Interviewer: The target is the SPX domain of yeast vacuolar transporter chaperone complex subunit 4: MKFGEHLSKSLIRQYSYYYISYDDLKTELEDNLSKNNGQWTQELETDFLESLEIELDKVYTFCKVKHSEVFRRVKEVQEQVQHTVRLLDSNNPPTQLDFEILEEELSDIIADVHDLAKFSRLNYTGFQKIIKKHDKKTGFILKPVFQV

The starting binder is a nanobody: EVQLVESGGGLVQPGGSLRLSCAASGFTKKIKVLSWVRQAPGKGLEWIGRIRYDGTANYNPSLESLVTISRDNSKNTLYLQMNSLRAEDTATYYCARGLLVIFGRLHVPQSHVWGQGTTVTVSS

Predicted starting complex, target first:
Amino acid sequence: MKFGEHLSKSLIRQYSYYYISYDDLKTELEDNLSKNNGQWTQELETDFLESLEIELDKVYTFCKVKHSEVFRRVKEVQEQVQHTVRLLDSNNPPTQLDFEILEEELSDIIADVHDLAKFSRLNYTGFQKIIKKHDKKTGFILKPVFQV
Amino acid sequence: EVQLVESGGGLVQPGGSLRLSCAASGFTKKIKVLSWVRQAPGKGLEWIGRIRYDGTANYNPSLESLVTISRDNSKNTLYLQMNSLRAEDTATYYCARGLLVIFGRLHVPQSHVWGQGTTVTVSS
Repeated sequence: MKFGEHLSKSLIRQYSYYYISYDDLKTELEDNLSKNNGQWTQELETDFLESLEIELDKVYTFCKVKHSEVFRRVKEVQEQVQHTVRLLDSNNPPTQLDFEILEEELSDIIADVHDLAKFSRLNYTGFQKIIKKHDKKTGFILKPVFQV
Repeated sequence: EVQLVESGGGLVQPGGSLRLSCAASGFTKKIKVLSWVRQAPGKGLEWIGRIRYDGTANYNPSLESLVTISRDNSKNTLYLQMNSLRAEDTATYYCARGLLVIFGRLHVPQSHVWGQGTTVTVSS
């Protein structure tokens, strides 16, 4: 299966706009090569790097925002758990429902962490594949820059 | 020939403000992304931020409250406004094209385009 097709079938729908635009980057490489008789110039390379940086920033910024959101939710649940535990020795102790609400929020956080990990892995693969295609088709070398 | 020329550096007192400029010339296509980076004496490169053609800017989180990047596309000019300057902000400041920030790390491909830099010294 081609990676562009795999991405389209595997993406998390609520994150869909933040995935690498793999087919757009692929089309940019192929069209500019075709228009320039298979020759890849310094100007075309710089233009492609700018497109790649836009996509990297999109993916990274979304991850950063989602990580910050998850961190905030973890801190809030931690505070709620501490408060709930302090009430155990009170005249109005927490009910089973109070604990179930906290457990549901933790479960939602864990699911979102899992989704973010899946998003990150798929996008990383997408960037590896477009960089490999770029290096193969253009003769310019980006792979060492990306290998960390 | 593609050129990026920084200006506006100089000596400034702690707590002061400074606005740097980067003039771009010799390009045949619009410039989608421009970046600011800096290098303190004896230190590595530090990415400050970047700005897209539409004016959307993103910053190094550690500098985000101290700097503002803008651009004037009619003049092909990039700006860096810096406030509340400290001695640790003493560096050579560069504008650049063709840089990559990959998962929070700055990478400088061989094909990057780089200005000659403008020096900012923060000292009393």

Where do they meet?

Designer: Mainly along a target helix where acidic D47, E50, E53 and D57 lie among hydrophobic L49, I54 and L56. Target F140, L142, V145 and F146 form a neighboring hydrophobic patch. Numbering is sequential along each chain, not an antibody scheme. All structures and binding changes are computed, with no measurement to confirm them.

Interviewer: What does F to M at binder position 103 do?

Designer: F103, in the CDR3 loop, grazes target Y60. The mutation is predicted to be tolerated. Methionine rests against Y60, perhaps an even trade of hydrophobic side chains. Only improvements carry forward, so the starting design remains the current lead.

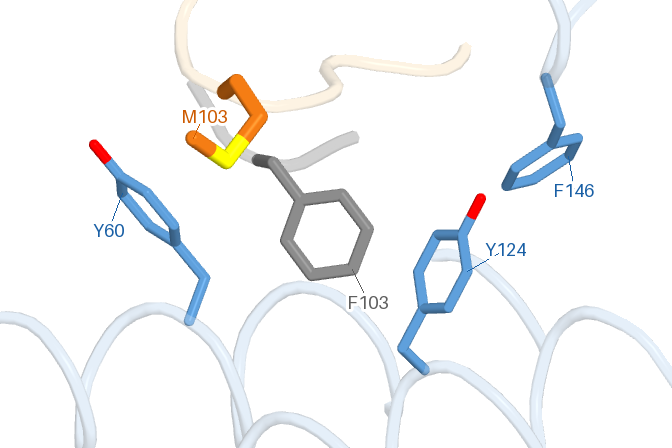
F to M at position 103, with the old side chain gray, the new one orange, and target Y60, Y124 and F146 blue. Only one of the repeated predictions is pictured each time, with dashes for its possible hydrogen bonds; the description keeps to bonds found in a majority of the models.

Interviewer: And V to R at position 33, in CDR1?

Designer: V33 sits against target E50 and I54. This mutation is predicted to be damaging, and no reliable binding pose emerges. Despite the nearby acids, arginine may be too long for the space.

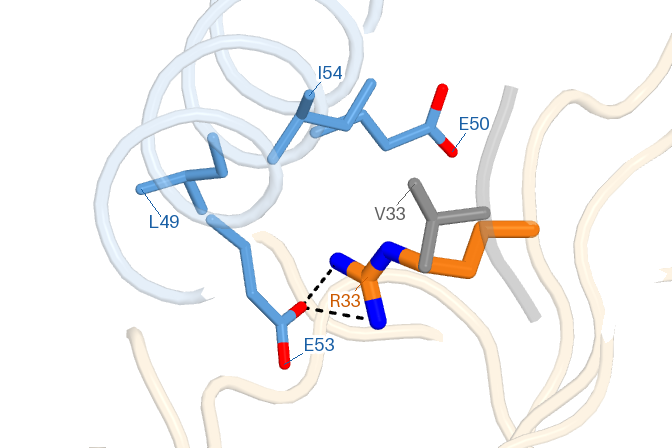
V to R at position 33, with target L49, E50, E53 and I54.

Interviewer: What about T to K at position 28?

Designer: T28, also in CDR1, hydrogen-bonds to target E43. Lysine is predicted to be tolerated, without gain. It finds no stable partner, suggesting that bond is dispensable.

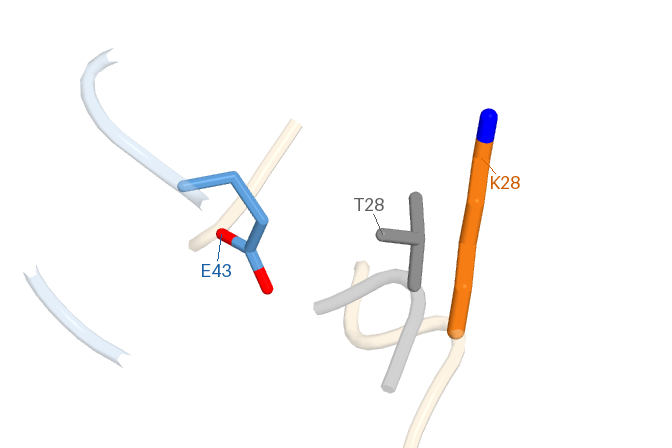
T to K at position 28, with target E43.

Interviewer: How does R to Y at position 52 fare?

Designer: In CDR2, R52 lies against target I54, hydrogen-bonds to its backbone and forms a salt bridge with D57. Tyrosine is predicted to be advantageous and joins the current lead. It covers I54 and hydrogen-bonds to D57, while binder R97 replaces K32 as the salt-bridge partner of target D47. A ring tipped with a hydroxyl probably suits this partly hydrophobic, partly acidic spot.

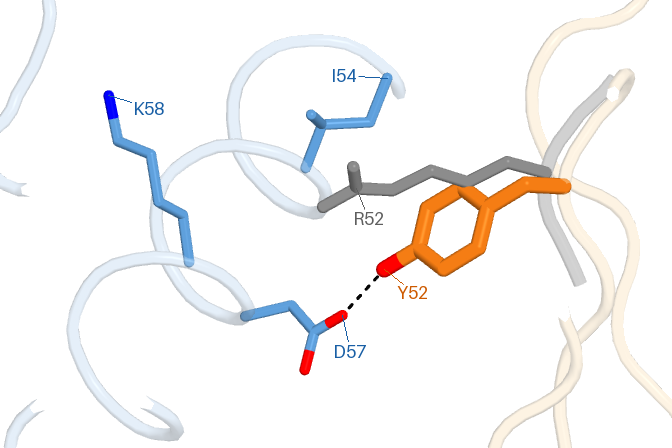
R to Y at position 52, with target I54, D57 and K58.

Interviewer: What happens with R to V at position 105?

Designer: R105, in CDR3, has no lasting target contact. The change is predicted to be damaging. Valine has none either, and binder L100 and G104 actually gain contacts, so the contacts don't explain the loss.

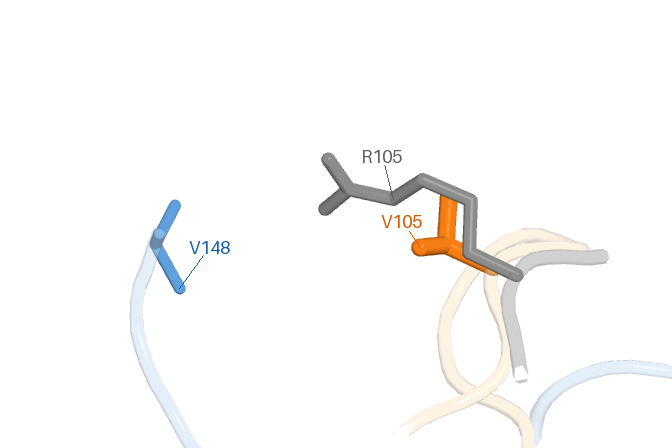
R to V at position 105, with target V148.

Interviewer: And H to F at position 107?

Designer: H107, in CDR3, leans on target V145 and hydrogen-bonds to its backbone. Phenylalanine is predicted to be tolerated, leaving the current lead unchanged. It touches target V145 and V148, so added packing may offset the lost bond.

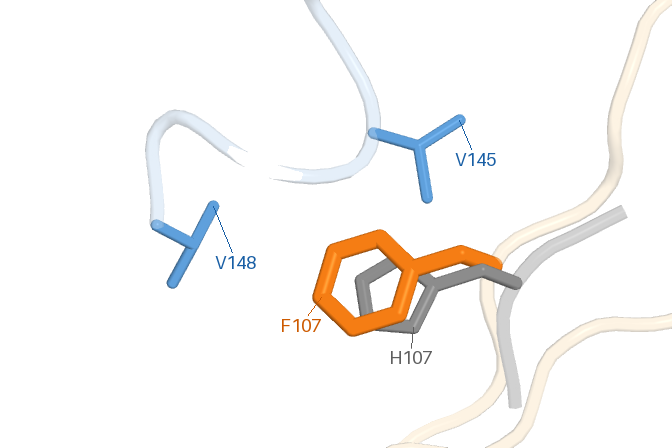
H to F at position 107, with target V145 and V148.

Interviewer: What of S to A at position 111?

Designer: This CDR3 serine meets target E45 and F140, and its backbone hydrogen-bonds to Q42 and T46. Alanine is predicted to be slightly advantageous and is kept. It retains all but the Q42 bond. Perhaps a methyl group suits the neighboring F140 better than a hydroxyl does.

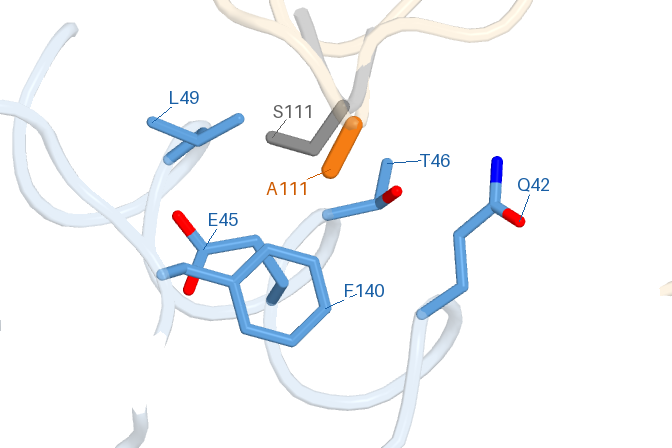
S to A at position 111, with target Q42, E45, T46, L49 and F140.

Interviewer: The next trial pairs V to I at position 101 with Q to E at position 110. What follows?

Designer: Both are in CDR3, where V101 brushes target E53 and Q110 has no consistent partner. Together they are predicted to be tolerated, and neither is kept. I101 just reaches target L56, and E110 just reaches Q42. Gains and losses elsewhere may cancel.

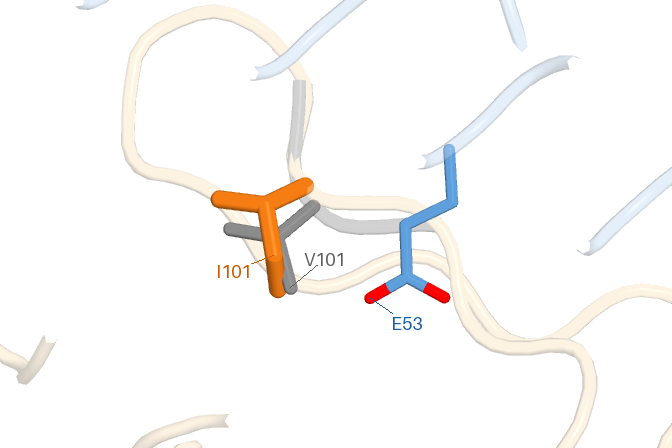
V to I at position 101 in the paired trial, with target E53.

Interviewer: And V to I at position 101 alone?

Designer: Starting from the same light contact with target E53, it is predicted to be severely damaging, with no dependable pose. The comparison suggests that binder E110 compensates for isoleucine, though the contacts don't show how.

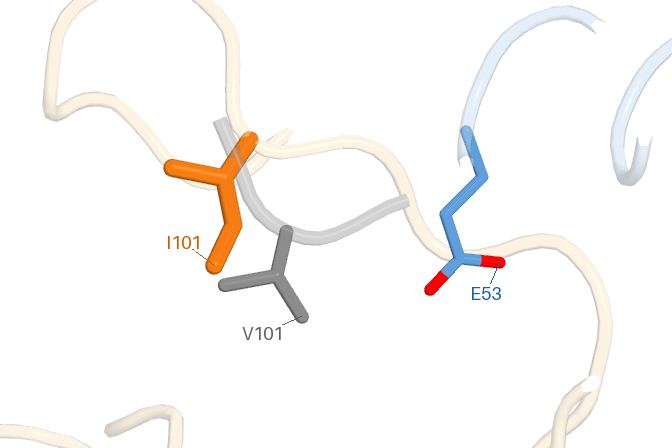
V to I at position 101 alone, with target E53.

Interviewer: What about H to S at position 107?

Designer: This again replaces the histidine bonded to target V145. Serine is predicted to be tolerated but isn't adopted. It scarcely reaches V145, which binder V108 now contacts. Since both a ring and a small side chain serve, this position seems permissive.

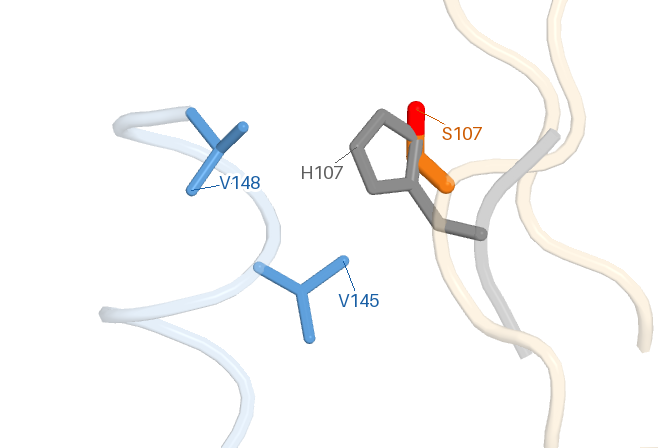
H to S at position 107, with target V145 and V148.

Interviewer: How about R to I at position 105?

Designer: In the current lead, R105 skims target V148. Isoleucine is predicted to be severely damaging, and the pose becomes uncertain. Like valine, it swaps a charge for a branched hydrophobic group. Arginine may support the loop's shape or attract the acidic target from a distance.

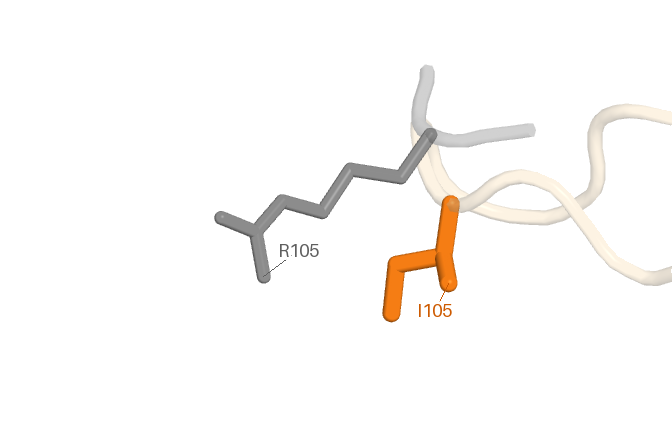
R to I at position 105, with the earlier binder overlaid on the new pose.

Interviewer: And V to T at position 113?

Designer: V113, at the end of CDR3, lightly touches target T46. The predicted effect is slightly damaging. Threonine loses that contact, and binder I102 and P109 lose target L56 and L142, respectively. A polar group here may unsettle the loop's base.

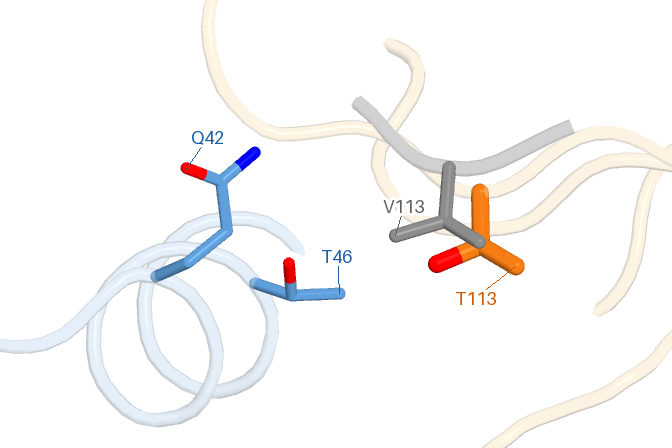
V to T at position 113, with target Q42 and T46.

Interviewer: What comes of Y to S at position 52 with I to Q at position 102?

Designer: Y52 engages target I54 and D57, while I102, in CDR3, nestles against L56 and F146. The pair is predicted to be severely damaging, leaving no credible pose. Both mutations remove hydrophobic surface, a plausible cause, but neither can be blamed individually.

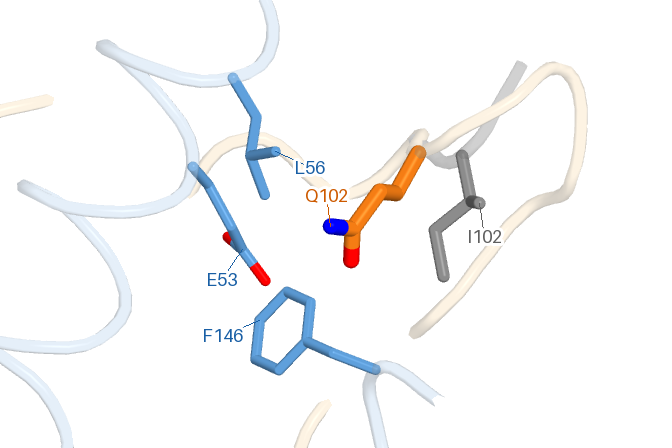
I to Q at position 102, with target E53, L56 and F146 and the earlier binder overlaid on the new pose.

Interviewer: And K to R at position 32 with F to G at position 103?

Designer: K32, in CDR1, lies along target E50 and I54, its backbone hydrogen-bonded to E50. F103 now rests on target Y60. This combination is predicted to be advantageous and becomes the current lead. R32 keeps lysine's contacts, adds salt bridges to target D47 and E50, and hydrogen-bonds to S51 and the D47 backbone. G103 hardly meets Y60. Arginine's broad charged tip can engage several partners, which may explain the gain, but glycine could contribute too.

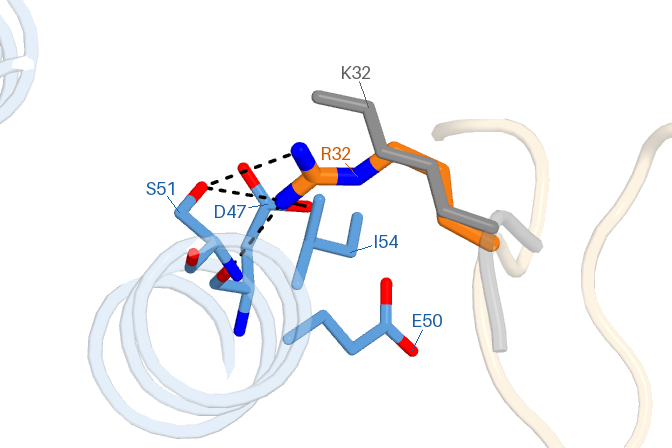
K to R at position 32, with target D47, E50, S51 and I54.

Interviewer: What about R to H at position 97 with I to Y at position 102?

Designer: R97, in CDR3, contacts target T46 and forms a salt bridge with E50, while I102 touches L56 and F146. The result is predicted to be severely damaging, with no trustworthy pose. Histidine is shorter and mostly uncharged, and tyrosine may crowd the patch. Either could be responsible.

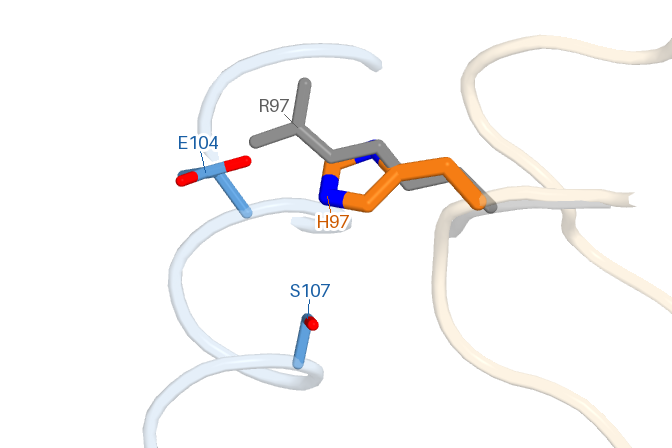
R to H at position 97, with target E104 and S107 and the earlier binder overlaid on the new pose.

Interviewer: And R to S at position 97 with G to L at position 103?

Designer: R97 pairs with target E50, and G103 only grazes Y60. These mutations are also predicted to be severely damaging, and the binder's placement is unreliable. Losing R97 is common to both trials, which suggests its salt bridge matters, although neither isolates it.

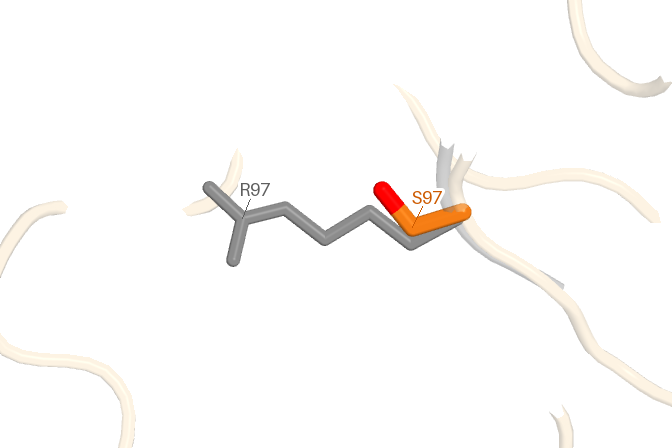
R to S at position 97, with the earlier binder overlaid on the new pose.

Interviewer: How does V to L at position 33 fare with P to G at position 109?

Designer: V33 touches target E50 and I54, and P109, in CDR3, sits against L49 and L142. The pair is predicted to be damaging. L33 keeps E50 but trades I54 for E53, while G109 makes no lasting contact. Losing proline's packing and rigidity may hurt, as may extra bulk at position 33.

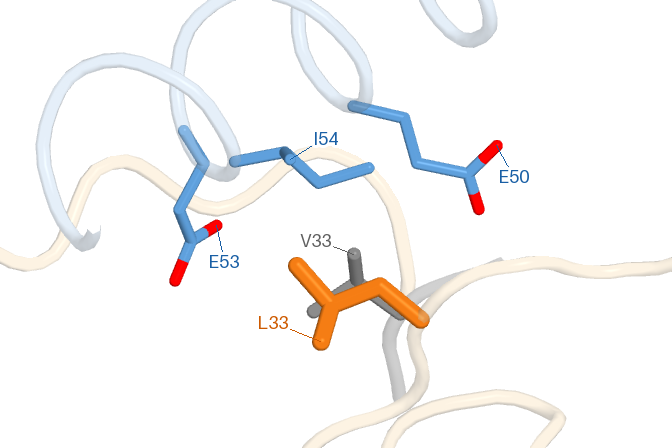
V to L at position 33, with target E50, E53 and I54.

Interviewer: Which design is best overall?

Designer: The one carrying R32, Y52, G103 and A111: EVQLVESGGGLVQPGGSLRLSCAASGFTKKIRVLSWVRQAPGKGLEWIGRIYYDGTANYNPSLESLVTISRDNSKNTLYLQMNSLRAEDTATYYCARGLLVIGGRLHVPQAHVWGQGTTVTVSS

It is predicted to bind far better than the start, with moderate confidence in the modelled interface.

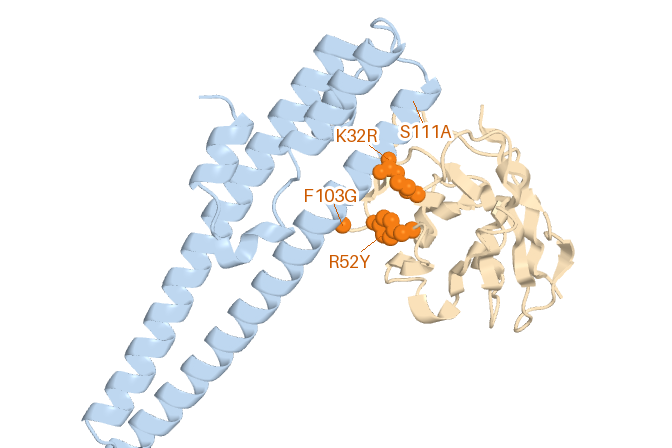
The final complex, with the target pale blue, the binder pale orange, and side chains that differ from the start as orange spheres.

Interviewer: What does this target want from a binder?

Designer: The predictions favor arginines along the acidic helix: binder R32 at target D47 and E50, R97 at E50, and R50 at E53 and D57. At binder position 52, they prefer tyrosine, which combines packing with a hydrogen bond. Hydrophobic binder residues supply the rest, with compact V33 on target I54, small A111 beside F140, and L100, I102 and P109 across L49, L56, L142 and F146. Support for R32, R97, I102 and P109 comes from paired mutations, and for R50 and L100 from contacts alone.

Binder positions 28, 103 and 107 appear to allow variety. The predictions disfavor arginine at 33, isoleucine alone at 101, branched hydrophobic residues at 105 and, mildly, threonine at 113, so even residues that scarcely touch the target need care.